# Reading a Nanobody Interface on PqqD

## The methionine loop

A methionine in a loop is the most distinctive residue of this site: a large, greasy side chain with charged residues for neighbors. It belongs to PqqD, coenzyme PQQ synthesis protein D from Bacteria, a small protein that helps make the redox cofactor PQQ. The binder is a nanobody, a single antibody domain that reaches its target mainly through three loops, CDR1, CDR2 and CDR3. All structures and rankings here come from calculation; nobody has measured them.

Target, PqqD: MPTSNQEVLSIVFRILEGLEYEVSPEGIVTILEKQEHKVQKFFRRLRFNIPKYKRISLDEYGSYIFLQIDGMKTVKDIGEKLEAKYGDKAQPLYERLLLFLNHIEVNCHYIEKINF
Starting nanobody: EVQLVESGGGLVQPGGSLRLSCAASGRIDSSFRFGWFRQAPGKGRELVASISWGDGETYYPDSVEGRFTISRDNAKRMVYLQMNSLRAEDTAVYYCAAYRHSPRGGGKTYWGQGTQVTVSS

Backbone model:
Amino acid sequence: MPTSNQEVLSIVFRILEGLEYEVSPEGIVTILEKQEHKVQKFFRRLRFNIPKYKRISLDEYGSYIFLQIDGMKTVKDIGEKLEAKYGDKAQPLYERLLLFLNHIEVNCHYIEKINF
Amino acid sequence: EVQLVESGGGLVQPGGSLRLSCAASGRIDSSFRFGWFRQAPGKGRELVASISWGDGETYYPDSVEGRFTISRDNAKRMVYLQMNSLRAEDTAVYYCAAYRHSPRGGGKTYWGQGTQVTVSS
């Protein structure tokens, strides 16, 4: 059977340079997205109380995956860590993992593929 | 900036052992993770081991677990890869890499120039 997913499982991601986030004592990742739109800057100059950052918290599953992204582990390696941590609760293992990684790459722009 | 220089590659017989060294210079703190990657001719670069600079936590892919050991010496600013029970399939250029993952700076990857390991009878 062809192993077309084998190339996807070999992808390595890194956290985008400059992305700011916090990690709670419980391991929950909160992304700090800058609010640099012209309108937001204008209201800040007029002393309206507009925060510099929008806070977006990942759930436990997403936080764990995010913290495994280290510019070195492949998707397969991260899946092995997920399976070790969550067992059957991680199923379907790679479908869920890939959906999450694609979301935070393509829709959120938190991570990027490393081109070796 | 961080600079990495590998050494210790060479020619070794199957079943033999070899120890690679990675000398790191520049500002390195507990947020760094170091890894060894290898690249065989015509193949992609793959991780064989990694270690946290701060707490020494290690990771090994299934394919090499049990034969390779990564270690670090914070005082000497060195990262090592001990390779045992070497096989022809381990023949590759071996690269040291460092990755910084921090809440304020995101991710940054640094690479050495590589050292050749050849396993041949």
């Amino acid at each position: 059977m062809p192993t077309s997913n084998q190339e996807v499982l070999s992808i390595v991601f890194r956290i985008l340079e400059g992305l700011e986030y916090e990690v709670s004592p419980e391991g929950i990742v909160t992304i700090l997205e800058k609010q640099e739109h012209k309108v937001q800057k204008f209201f800040r100059r007029l002393r309206f109380n507009i925060p510099k950052y929008k806070r977006i918290s990942l759930d436990e599953y997403g936080s764990y995956i995010f913290l495994q992204i280290d510019g070195m582990k492949t998707v397969k390696d991260i899946g092995e860590k997920l399976e070790a941590k969550y067992g059957d609760k991680a199923q379907p293992l790679y479908e869920r993992l890939l959906l999450f990684l694609n979301h935070i790459e393509v829709n959120c722009h938190y991570i990027e593929k490393i081109n070796f | 900036e961080v600079q990495l220089v590998e050494s210790g590659g060479g020619l070794v017989q199957p079943g033999g052992s070899l120890r690679l060294s990675c000398a790191a210079s520049g500002r390195i703190d507990s947020s760094f993770r170091f890894g060894w990657f290898r690249q065989a001719p015509g193949k992609g670069r793959e991780l064989v081991a990694s270690i946290s600079w701060g707490d020494g936590e290690t990771y090994y892919p299934d394919s090499v677990e049990g034969r390779f050991t990564i270690s670090r010496d914070n005082a000497k600013r060195m990262v090592y890869l001990q390779m045992n029970s070497l096989r022809a399939e381990d023949t590759a250029v071996y690269y040291c890499a460092a990755y910084r993952h921090s809440p304020r700076g995101g991710g940054k990857t640094y690479w050495g120039q590589g050292t050749q390991v050849t396993v041949s009878s």

Numbering runs sequentially along each chain. The methionine is Met72 of the target. In the starting design, Phe37 and Leu47 of the nanobody framework lie against it, while CDR3 runs alongside target residues Arg14 to Tyr21. Each mutant below is compared with the incumbent, the best design so far.

## CDR3 beside Tyr21 and Asp70

What happens with glutamine in place of His101 and histidine in place of Ser102, neighbors in CDR3?

Result: the mutant is predicted to rank lower, and the starting design remains the incumbent. There, His101 rests against the target's Ile15 and Tyr21 and hydrogen-bonds to Tyr21, while Ser102 only grazes Leu19 and Tyr21. The model gives no trustworthy placement for the mutant, so its contacts cannot explain the drop or separate the two edits.

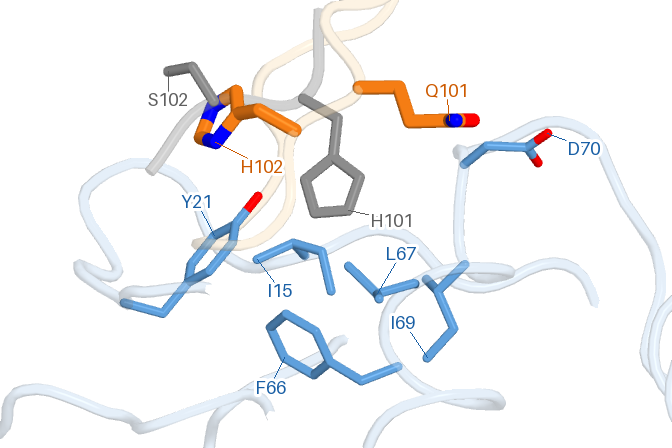
Glutamine in place of His101 and histidine in place of Ser102, laid onto the earlier design's pose, near target residues Ile15, Tyr21 and Asp70; old side chains are gray, new ones orange and target residues blue. Dashes in these pictures mark polar contacts in a single prediction; some don't hold up in repeat predictions, and the text doesn't count them.

What if glutamine in place of His101 comes instead with asparagine in place of Tyr99, also in CDR3?

Result: this mutant ranks far higher by prediction and becomes the incumbent. Tyr99 had rested against the target's Arg14, Asp70 and Gly71, with a side-chain hydrogen bond to the backbone of Ile15. Now the side chains of Asn99 and Gln101 both hydrogen-bond to the backbone of Asp70. Nearby, Gly106 trades its backbone bond with Leu19 for one with Ile15, and Gly105 loses its bond with Gly18. Small, polar side chains probably suit this stretch, though the pair shares the credit.

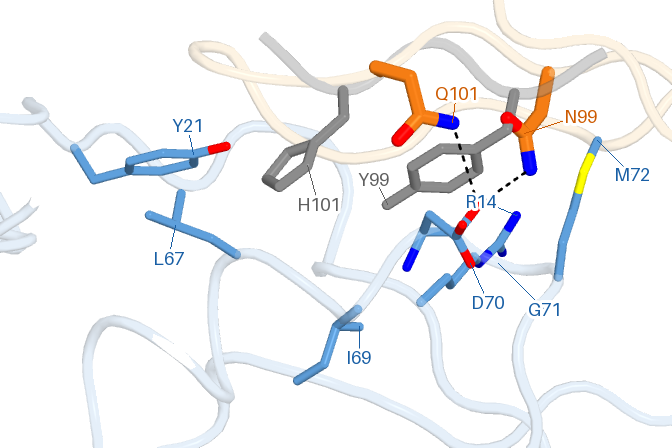
Asparagine in place of Tyr99 and glutamine in place of His101, with target residues Tyr21, Asp70 and Gly71 drawn.

## CDR3 between Met72 and Gly18

Can CDR3 take tyrosine in place of Ala97 together with methionine in place of Asn99?

Result: the mutant ranks far lower in the computation, so neither edit is kept. In the incumbent, Ala97 has slight contact with the target's Met72, and Asn99 holds the backbone of Asp70. No dependable pose emerges for the mutant. One likely factor is that methionine's mostly nonpolar side chain is a poor substitute for asparagine's hydrogen bond, but the bulkier Tyr97 may matter too.

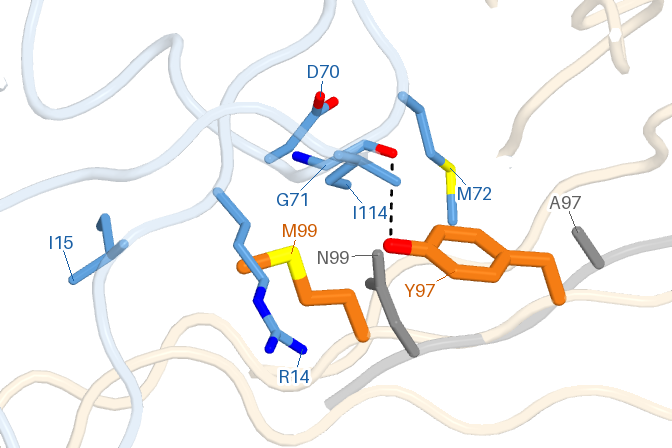
Tyrosine in place of Ala97 and methionine in place of Asn99, with target residues Asp70, Gly71 and Met72 drawn.

How does the loop fare with tryptophan in place of Ala98 and leucine in place of Arg104?

Result: far lower is the predicted rank, and the incumbent stands. Ala98 sits lightly at the target's Met72, whereas Arg104 bonds to Gly18 backbone to backbone. The mutant's position cannot be modelled reliably. Tryptophan's size may crowd the space a small alanine occupies, but the paired leucine keeps that from being settled.

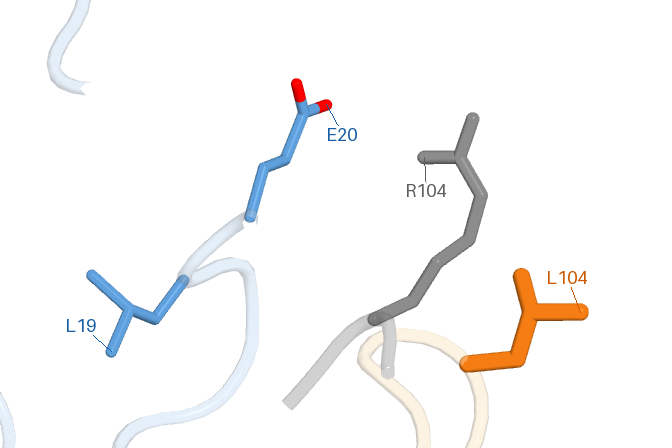
Leucine in place of Arg104, laid onto the earlier design's pose, with target residues Leu19 and Glu20 drawn.

## CDR2 beside Lys73 and Asp77

What do tryptophan in place of Phe34, in CDR1, and proline in place of Tyr59, in CDR2, do together?

Result: the mutant is predicted to rank far lower, leaving the incumbent unchanged. Its Phe34 merely brushes the target's Met72, while Tyr59 lies against Lys73, Asp77 and Lys81 and hydrogen-bonds to Asp77. The mutant has no pose worth interpreting. Proline offers little polarity among these charged residues, a possible reason, though Trp34 may contribute.

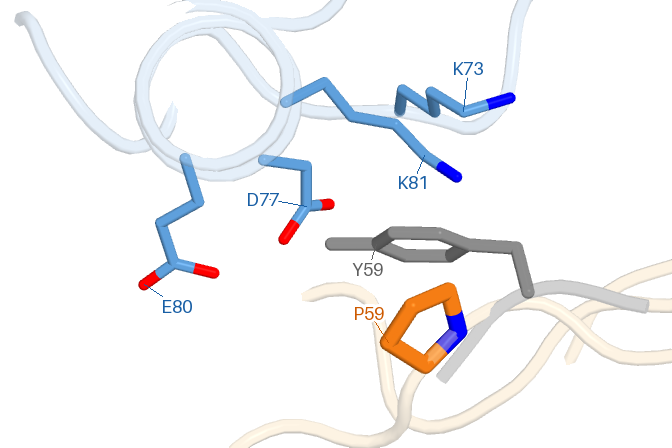
Proline in place of Tyr59, with target residues Lys73, Asp77, Glu80 and Lys81 drawn.

Could glycine in place of Tyr59 work alongside glutamine in place of Asn99?

Result: this pair ranks far lower in the prediction, and both edits are dropped. Tyr59 touches the target's Lys73, Asp77 and Lys81, and Asn99 bonds to the backbone of Asp70; neither arrangement can be traced in the mutant, whose placement is uncertain. Glycine has no side chain to cover the charged patch, which may contribute. The effect of the longer glutamine at 99 remains unseparated.

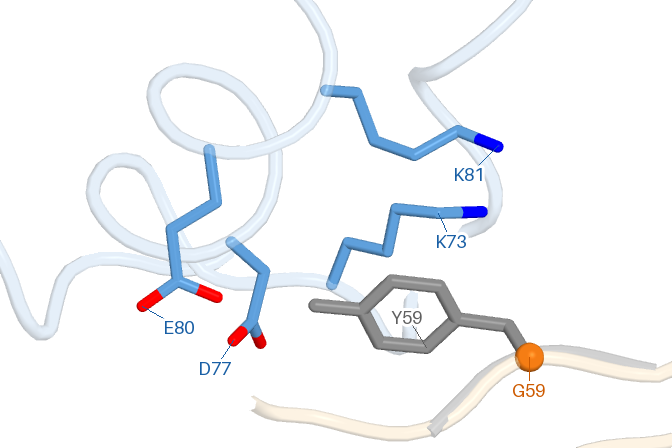
Glycine in place of Tyr59, laid onto the earlier design's pose, with target residues Lys73, Asp77, Glu80 and Lys81 drawn.

What does lysine in place of Tyr59 do as a single edit?

Result: it sends the mutant far lower in predicted rank, so Tyr59 stays in the incumbent. This time nothing else changes, and the drop belongs to position 59. Tyr59's contacts with the target's Lys73, Asp77 and Lys81 give way to an unreliable pose. Lysine's positive charge may be unwelcome near Lys73 and Lys81, even with the acidic Asp77 close by.

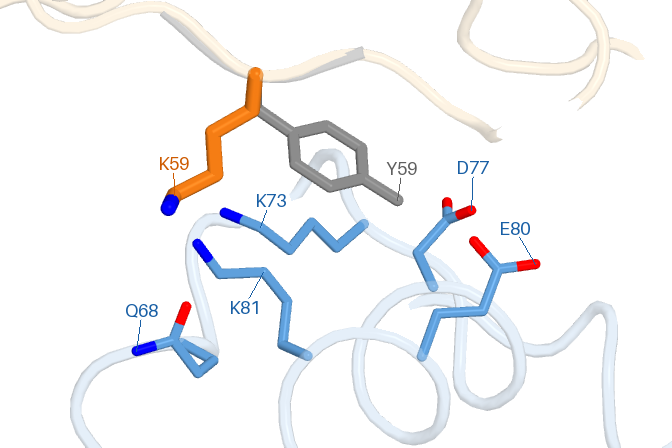
Lysine in place of Tyr59, laid onto the earlier design's pose, with target residues Lys73, Asp77, Glu80 and Lys81 drawn.

Is a larger ring useful, with tryptophan in place of Tyr59 and histidine in place of Arg104 in CDR3?

Result: the computed rank is far lower, and the incumbent keeps its place. Before the edits, Tyr59 covers the target's Lys73, Asp77 and Lys81, and Arg104 bonds through its backbone to Gly18. Afterward, the modelled position is too doubtful to read. Tryptophan is bulkier and less polar than tyrosine, which may count against it here, but His104 cannot be ruled out.

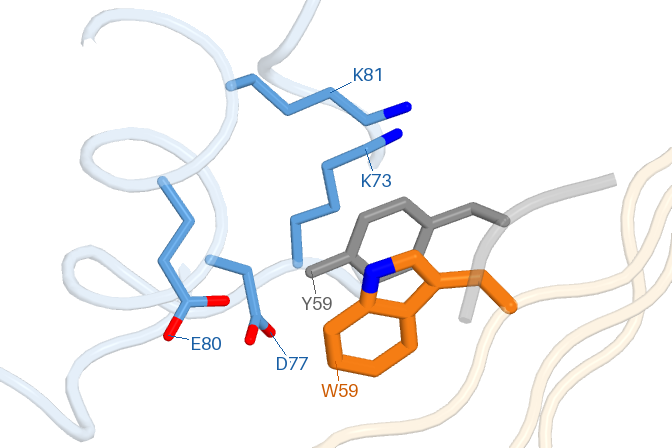
Tryptophan in place of Tyr59, with target residues Lys73, Asp77, Glu80 and Lys81 drawn.

## CDR1 and CDR3 around Met72

What follows from tyrosine in place of Phe34, in CDR1, and arginine in place of Ala97, in CDR3?

Result: the mutant ranks far lower by prediction, and the incumbent does not change. Both original residues make only slight contact with the target's Met72. No convincing placement replaces them. Arginine brings size and charge to a spot held by a small, nonpolar alanine, a plausible problem that the accompanying Tyr34 prevents from being isolated.

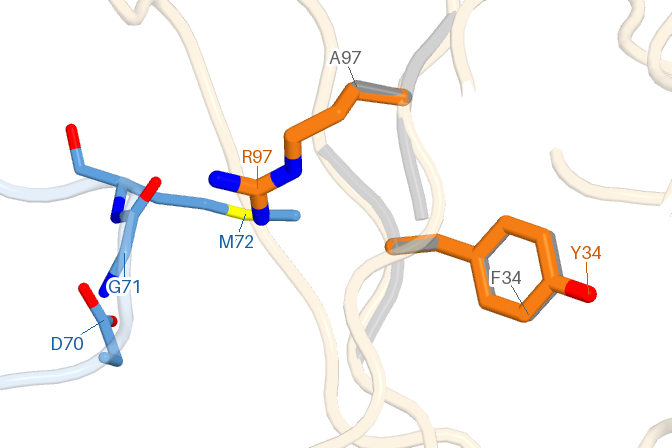
Tyrosine in place of Phe34 and arginine in place of Ala97, laid onto the earlier design's pose, with target residues Asp70, Gly71 and Met72 drawn.

How does CDR3 respond to tyrosine in place of Arg104 and tryptophan in place of Gly105?

Result: it is predicted to rank far lower, so the incumbent carries on. Arg104 and Gly105 bond backbone to backbone with the target's Gly18 and Leu19. With the rings added, the model cannot place the binder securely. The bulk of tryptophan where glycine had no side chain may disturb this close approach; Tyr104 could share the blame.

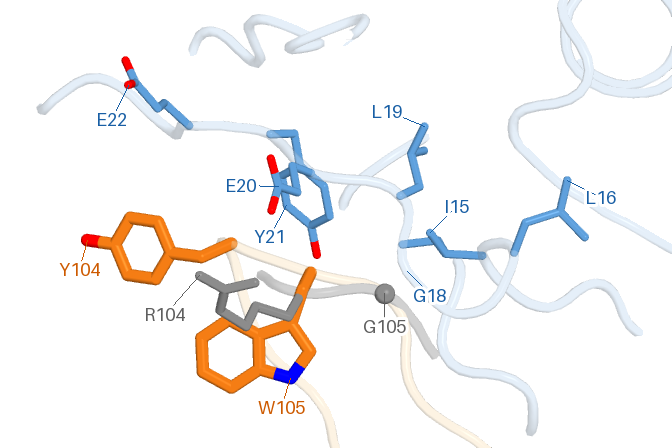
Tyrosine in place of Arg104 and tryptophan in place of Gly105, with target residues Gly18, Leu19 and Tyr21 drawn.

Does valine in place of Thr109, near the end of CDR3, change the ranking?

Result: yes, the mutant ranks far lower in the computation, and Thr109 remains. It makes only light contact with the target's Gly71 and Ile114, and the mutant yields no pose firm enough to compare. The edit acts alone, so the drop is its own, but the contacts do not explain it.

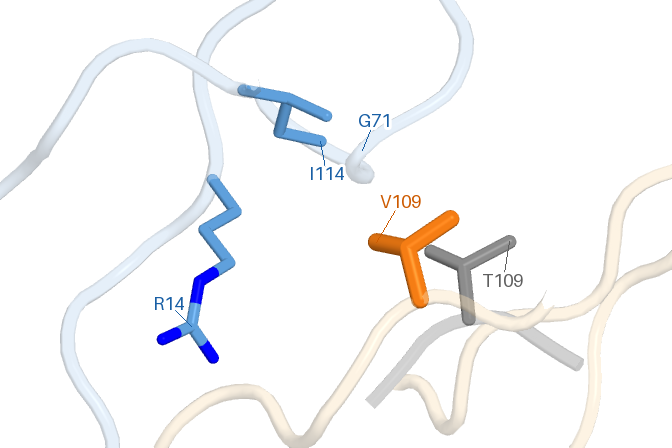
Valine in place of Thr109, with target residues Arg14, Gly71 and Ile114 drawn.

What if arginine in place of Gln101 joins isoleucine in place of Pro103, both in CDR3?

Result: the predicted rank falls far lower, and the incumbent holds. Here the new contacts are visible. Arg101 leaves Asp70 to lie against the target's Ile15 and Leu67, and its side chain hydrogen-bonds to Tyr21 and to the backbone of Phe66, Leu67 and Ile69. Ile103 only skims Leu19, Glu20 and Tyr21, where Pro103 had rested against Tyr21. The contacts do not explain so large a drop, and the edits cannot be separated.

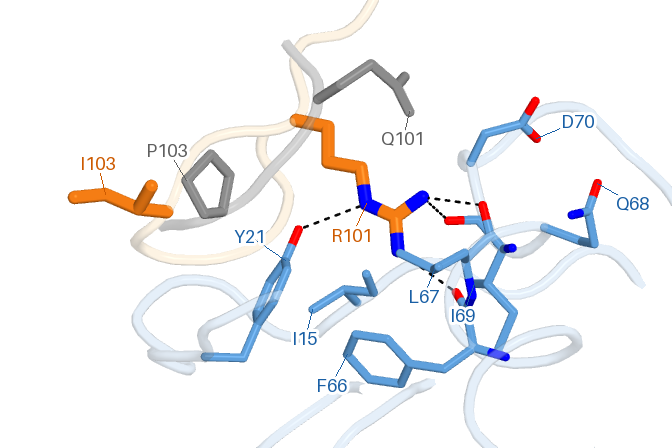
Arginine in place of Gln101 and isoleucine in place of Pro103, with target residues Ile15, Tyr21, Leu67 and Asp70 drawn.

## From Asp77 to the end of CDR3

Can phenylalanine in place of Tyr59, in CDR2, pair with glutamate in place of Asn99, in CDR3?

Result: this mutant ranks far lower in the prediction, and neither edit goes forward. The incumbent's Tyr59 hydrogen-bonds to the target's Asp77, and its Asn99 bonds to the backbone of Asp70. The mutant's pose is too uncertain to show what replaces them. Glutamate's negative charge close to Asp70 is one likely cost, with Phe59 a second possible cause.

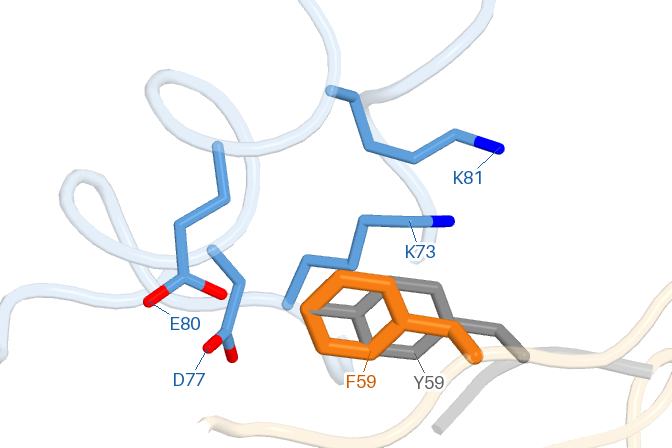
Phenylalanine in place of Tyr59, with target residues Lys73, Asp77, Glu80 and Lys81 drawn.

What do alanine in place of Gly105 and phenylalanine in place of Thr109 do within CDR3?

Result: the mutant is predicted to rank higher and becomes the new incumbent. Phe109 now lies against the target's Gly71, Met72 and Ile114, where Thr109 had little contact. Ala105 bonds backbone to backbone with Gly18 instead of Leu19. Gln101 shifts from Asp70 to Ile15 and the backbone of Ile69, Asn99 gains contact with Asp70, and Gly106 loses its bond with Ile15. Phe109's large nonpolar ring probably suits Met72, but the edits are not separated.

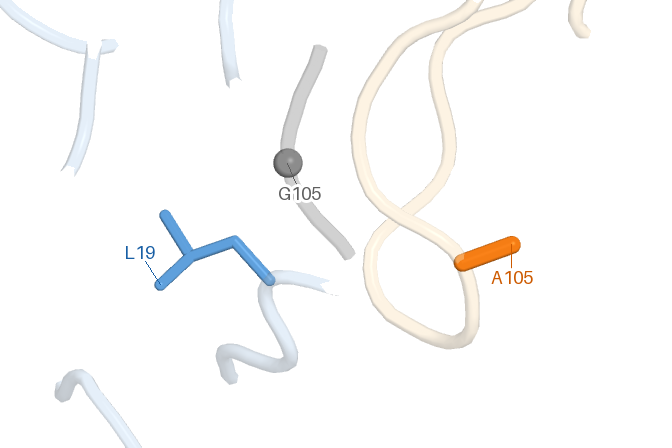
Alanine in place of Gly105, with the old binder laid onto the new pose and target residue Leu19 drawn.

How much depends on Pro103, if threonine takes its place?

Result: the single edit ranks far lower by prediction, and proline is retained. Thr103 still rests against the target's Tyr21 but loses the backbone-to-backbone hydrogen bond that Pro103 makes there. Asn99 also loses its packing against Asp70, while Gly107 gains a backbone hydrogen bond to Arg14. The lost bond with Tyr21 may be part of the cost.

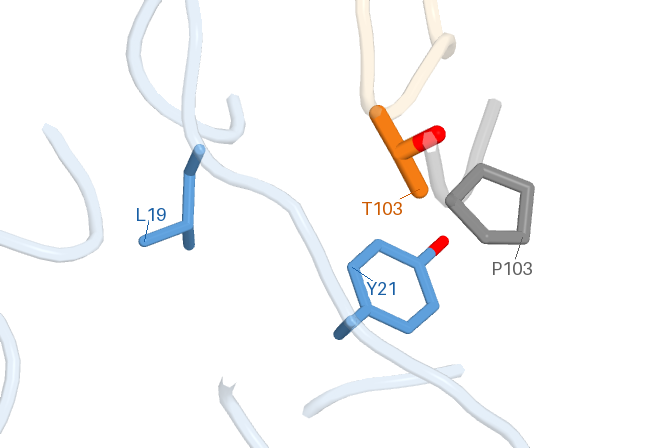
Threonine in place of Pro103, with target residues Leu19 and Tyr21 drawn.

## Asp70, Met72 and the CDR2 edge

What happens with tyrosine in place of Phe34, in CDR1, and glycine in place of Asn99, in CDR3?

Result: far lower, according to the predicted ranking, and the incumbent is unaffected. Phe34 has little contact with the target's Met72, but Asn99 both touches Asp70 and bonds to its backbone. The mutant cannot be positioned with confidence. Glycine has no side chain to make that bond, a likely loss, though Tyr34 changes at the same time.

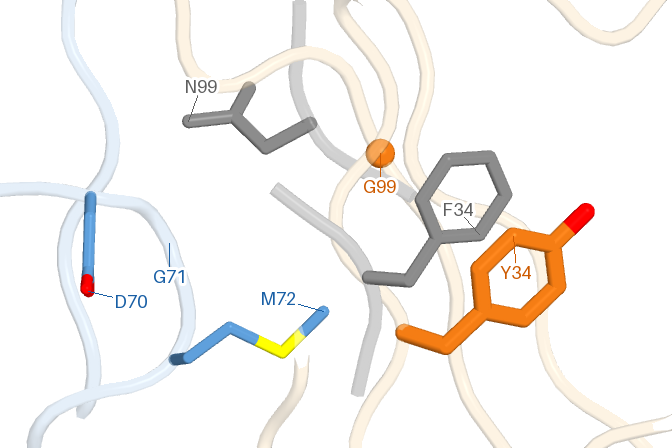
Tyrosine in place of Phe34 and glycine in place of Asn99, with target residues Asp70, Gly71 and Met72 drawn.

Would tyrosine in place of Asn99, restoring the starting residue, suit the present CDR3?

Result: the mutant ranks far lower in the computation, and Asn99 stays. Tyr99 recovers its contacts with the target's Arg14, Asp70 and Gly71 and its side-chain bond to the backbone of Ile15. Elsewhere, Glu57 gains a salt bridge with Lys81, and Phe109 reaches Phe116. These additions do not explain the drop, but this single edit shows that the model prefers asparagine here.

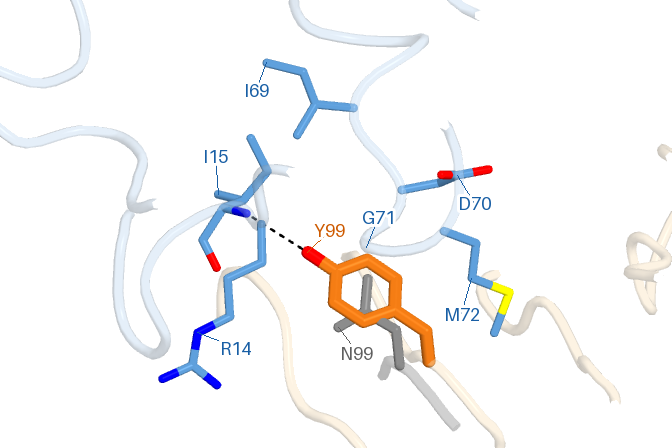
Tyrosine in place of Asn99, with target residues Arg14, Ile15, Asp70 and Gly71 drawn.

And glutamine in place of Tyr59, in CDR2, with nothing else altered?

Result: it is predicted to rank higher, and Gln59 joins the incumbent. The hydrogen bond to the target's Asp77 disappears, and Gln59 lies against Lys73 instead. In the framework, Phe37 moves from Phe116 to Ile114, Arg45 leaves Phe116 and gains a backbone hydrogen bond to Asn115, and Leu47 reaches Thr74; in CDR1, Arg33 no longer packs against Asp70. A neutral, polar side chain seems to suit this charged edge, though the shifts elsewhere may matter as much.

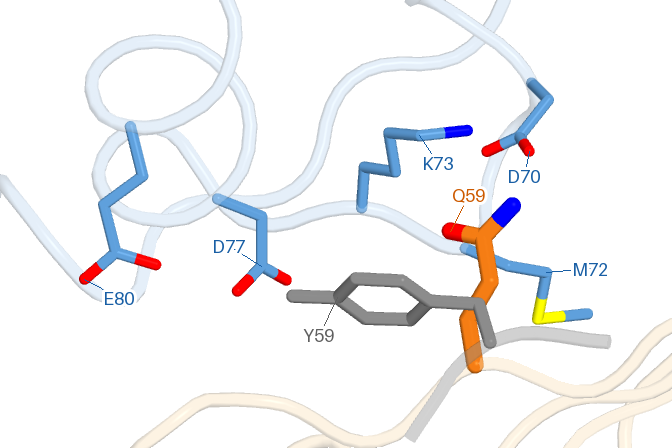
Glutamine in place of Tyr59, with target residues Met72, Lys73, Asp77 and Glu80 drawn.

What if CDR3 takes tyrosine in place of Asn99 and threonine in place of Phe109 together?

Result: the predicted rank is far lower, and the incumbent is kept. Its Asn99 bonds to the backbone of the target's Asp70 and rests against Gly71, while Phe109 covers Arg14, Gly71, Met72 and Ile114. The mutant offers no secure pose. Threonine is too small to cover as much as phenylalanine, but Tyr99 ranks far lower even without it, so its own share is unknown.

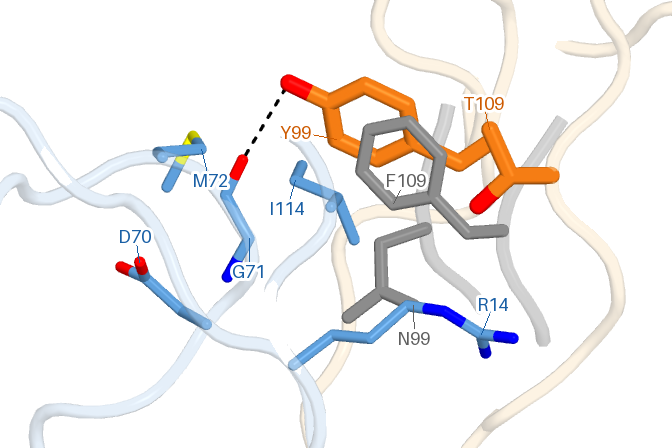
Tyrosine in place of Asn99 and threonine in place of Phe109, with target residues Arg14, Asp70, Met72 and Ile114 drawn.

## The assembled interface

The best design carries Gln59, Asn99, Gln101, Ala105 and Phe109, and is predicted to rank far higher than the start.

Final nanobody: EVQLVESGGGLVQPGGSLRLSCAASGRIDSSFRFGWFRQAPGKGRELVASISWGDGETQYPDSVEGRFTISRDNAKRMVYLQMNSLRAEDTAVYYCAANRQSPRAGGKFYWGQGTQVTVSS

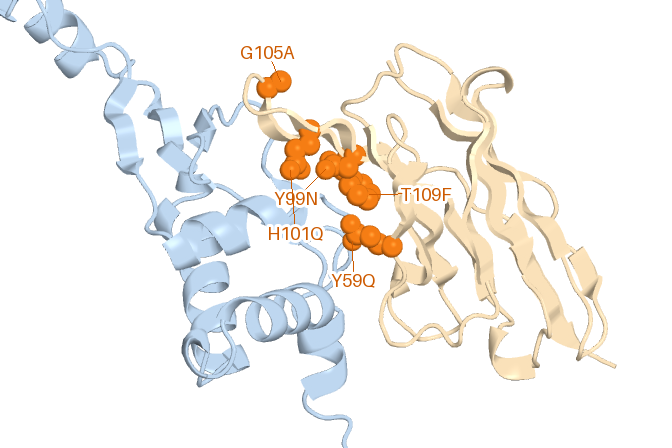
The whole final complex, with the target pale blue, the binder pale orange and the side chains that differ from the start shown as orange spheres.

## What this target wants from a binder

The predictions favor nonpolar cover over Met72. Phe37, Leu47 and Phe109 supply it in the final model, although Phe109 was only ever gained or lost alongside another edit. Valine at 109 ranks far lower alone, so being nonpolar is not enough.

Beside Asp70, they favor asparagine at 99, whose side chain reaches the target's backbone. Tyrosine there ranks far lower alone; methionine, glutamine, glutamate and glycine do so in pairs. Arg33 adds a modelled salt bridge to Asp70. Gln101 belongs to the best design, but its own effect is never isolated.

Along Gly18 to Tyr21, backbone contacts call for restraint. Keep Pro103, and keep position 105 small: alanine is accepted in a pair that ranks higher, tryptophan in one that ranks far lower. Arg104 is best left alone, as are Phe34, Ala97 and Ala98, though every test of these four came with a second edit.

At 59, beside Lys73 and Asp77, the predictions favor a neutral, polar side chain: glutamine over tyrosine. Avoid lysine, which ranks far lower alone, and be wary of glycine, proline, phenylalanine and tryptophan, tested only in pairs. Asp62 still sits near the target's Glu80 with the same charge, a weakness that no mutant here addresses.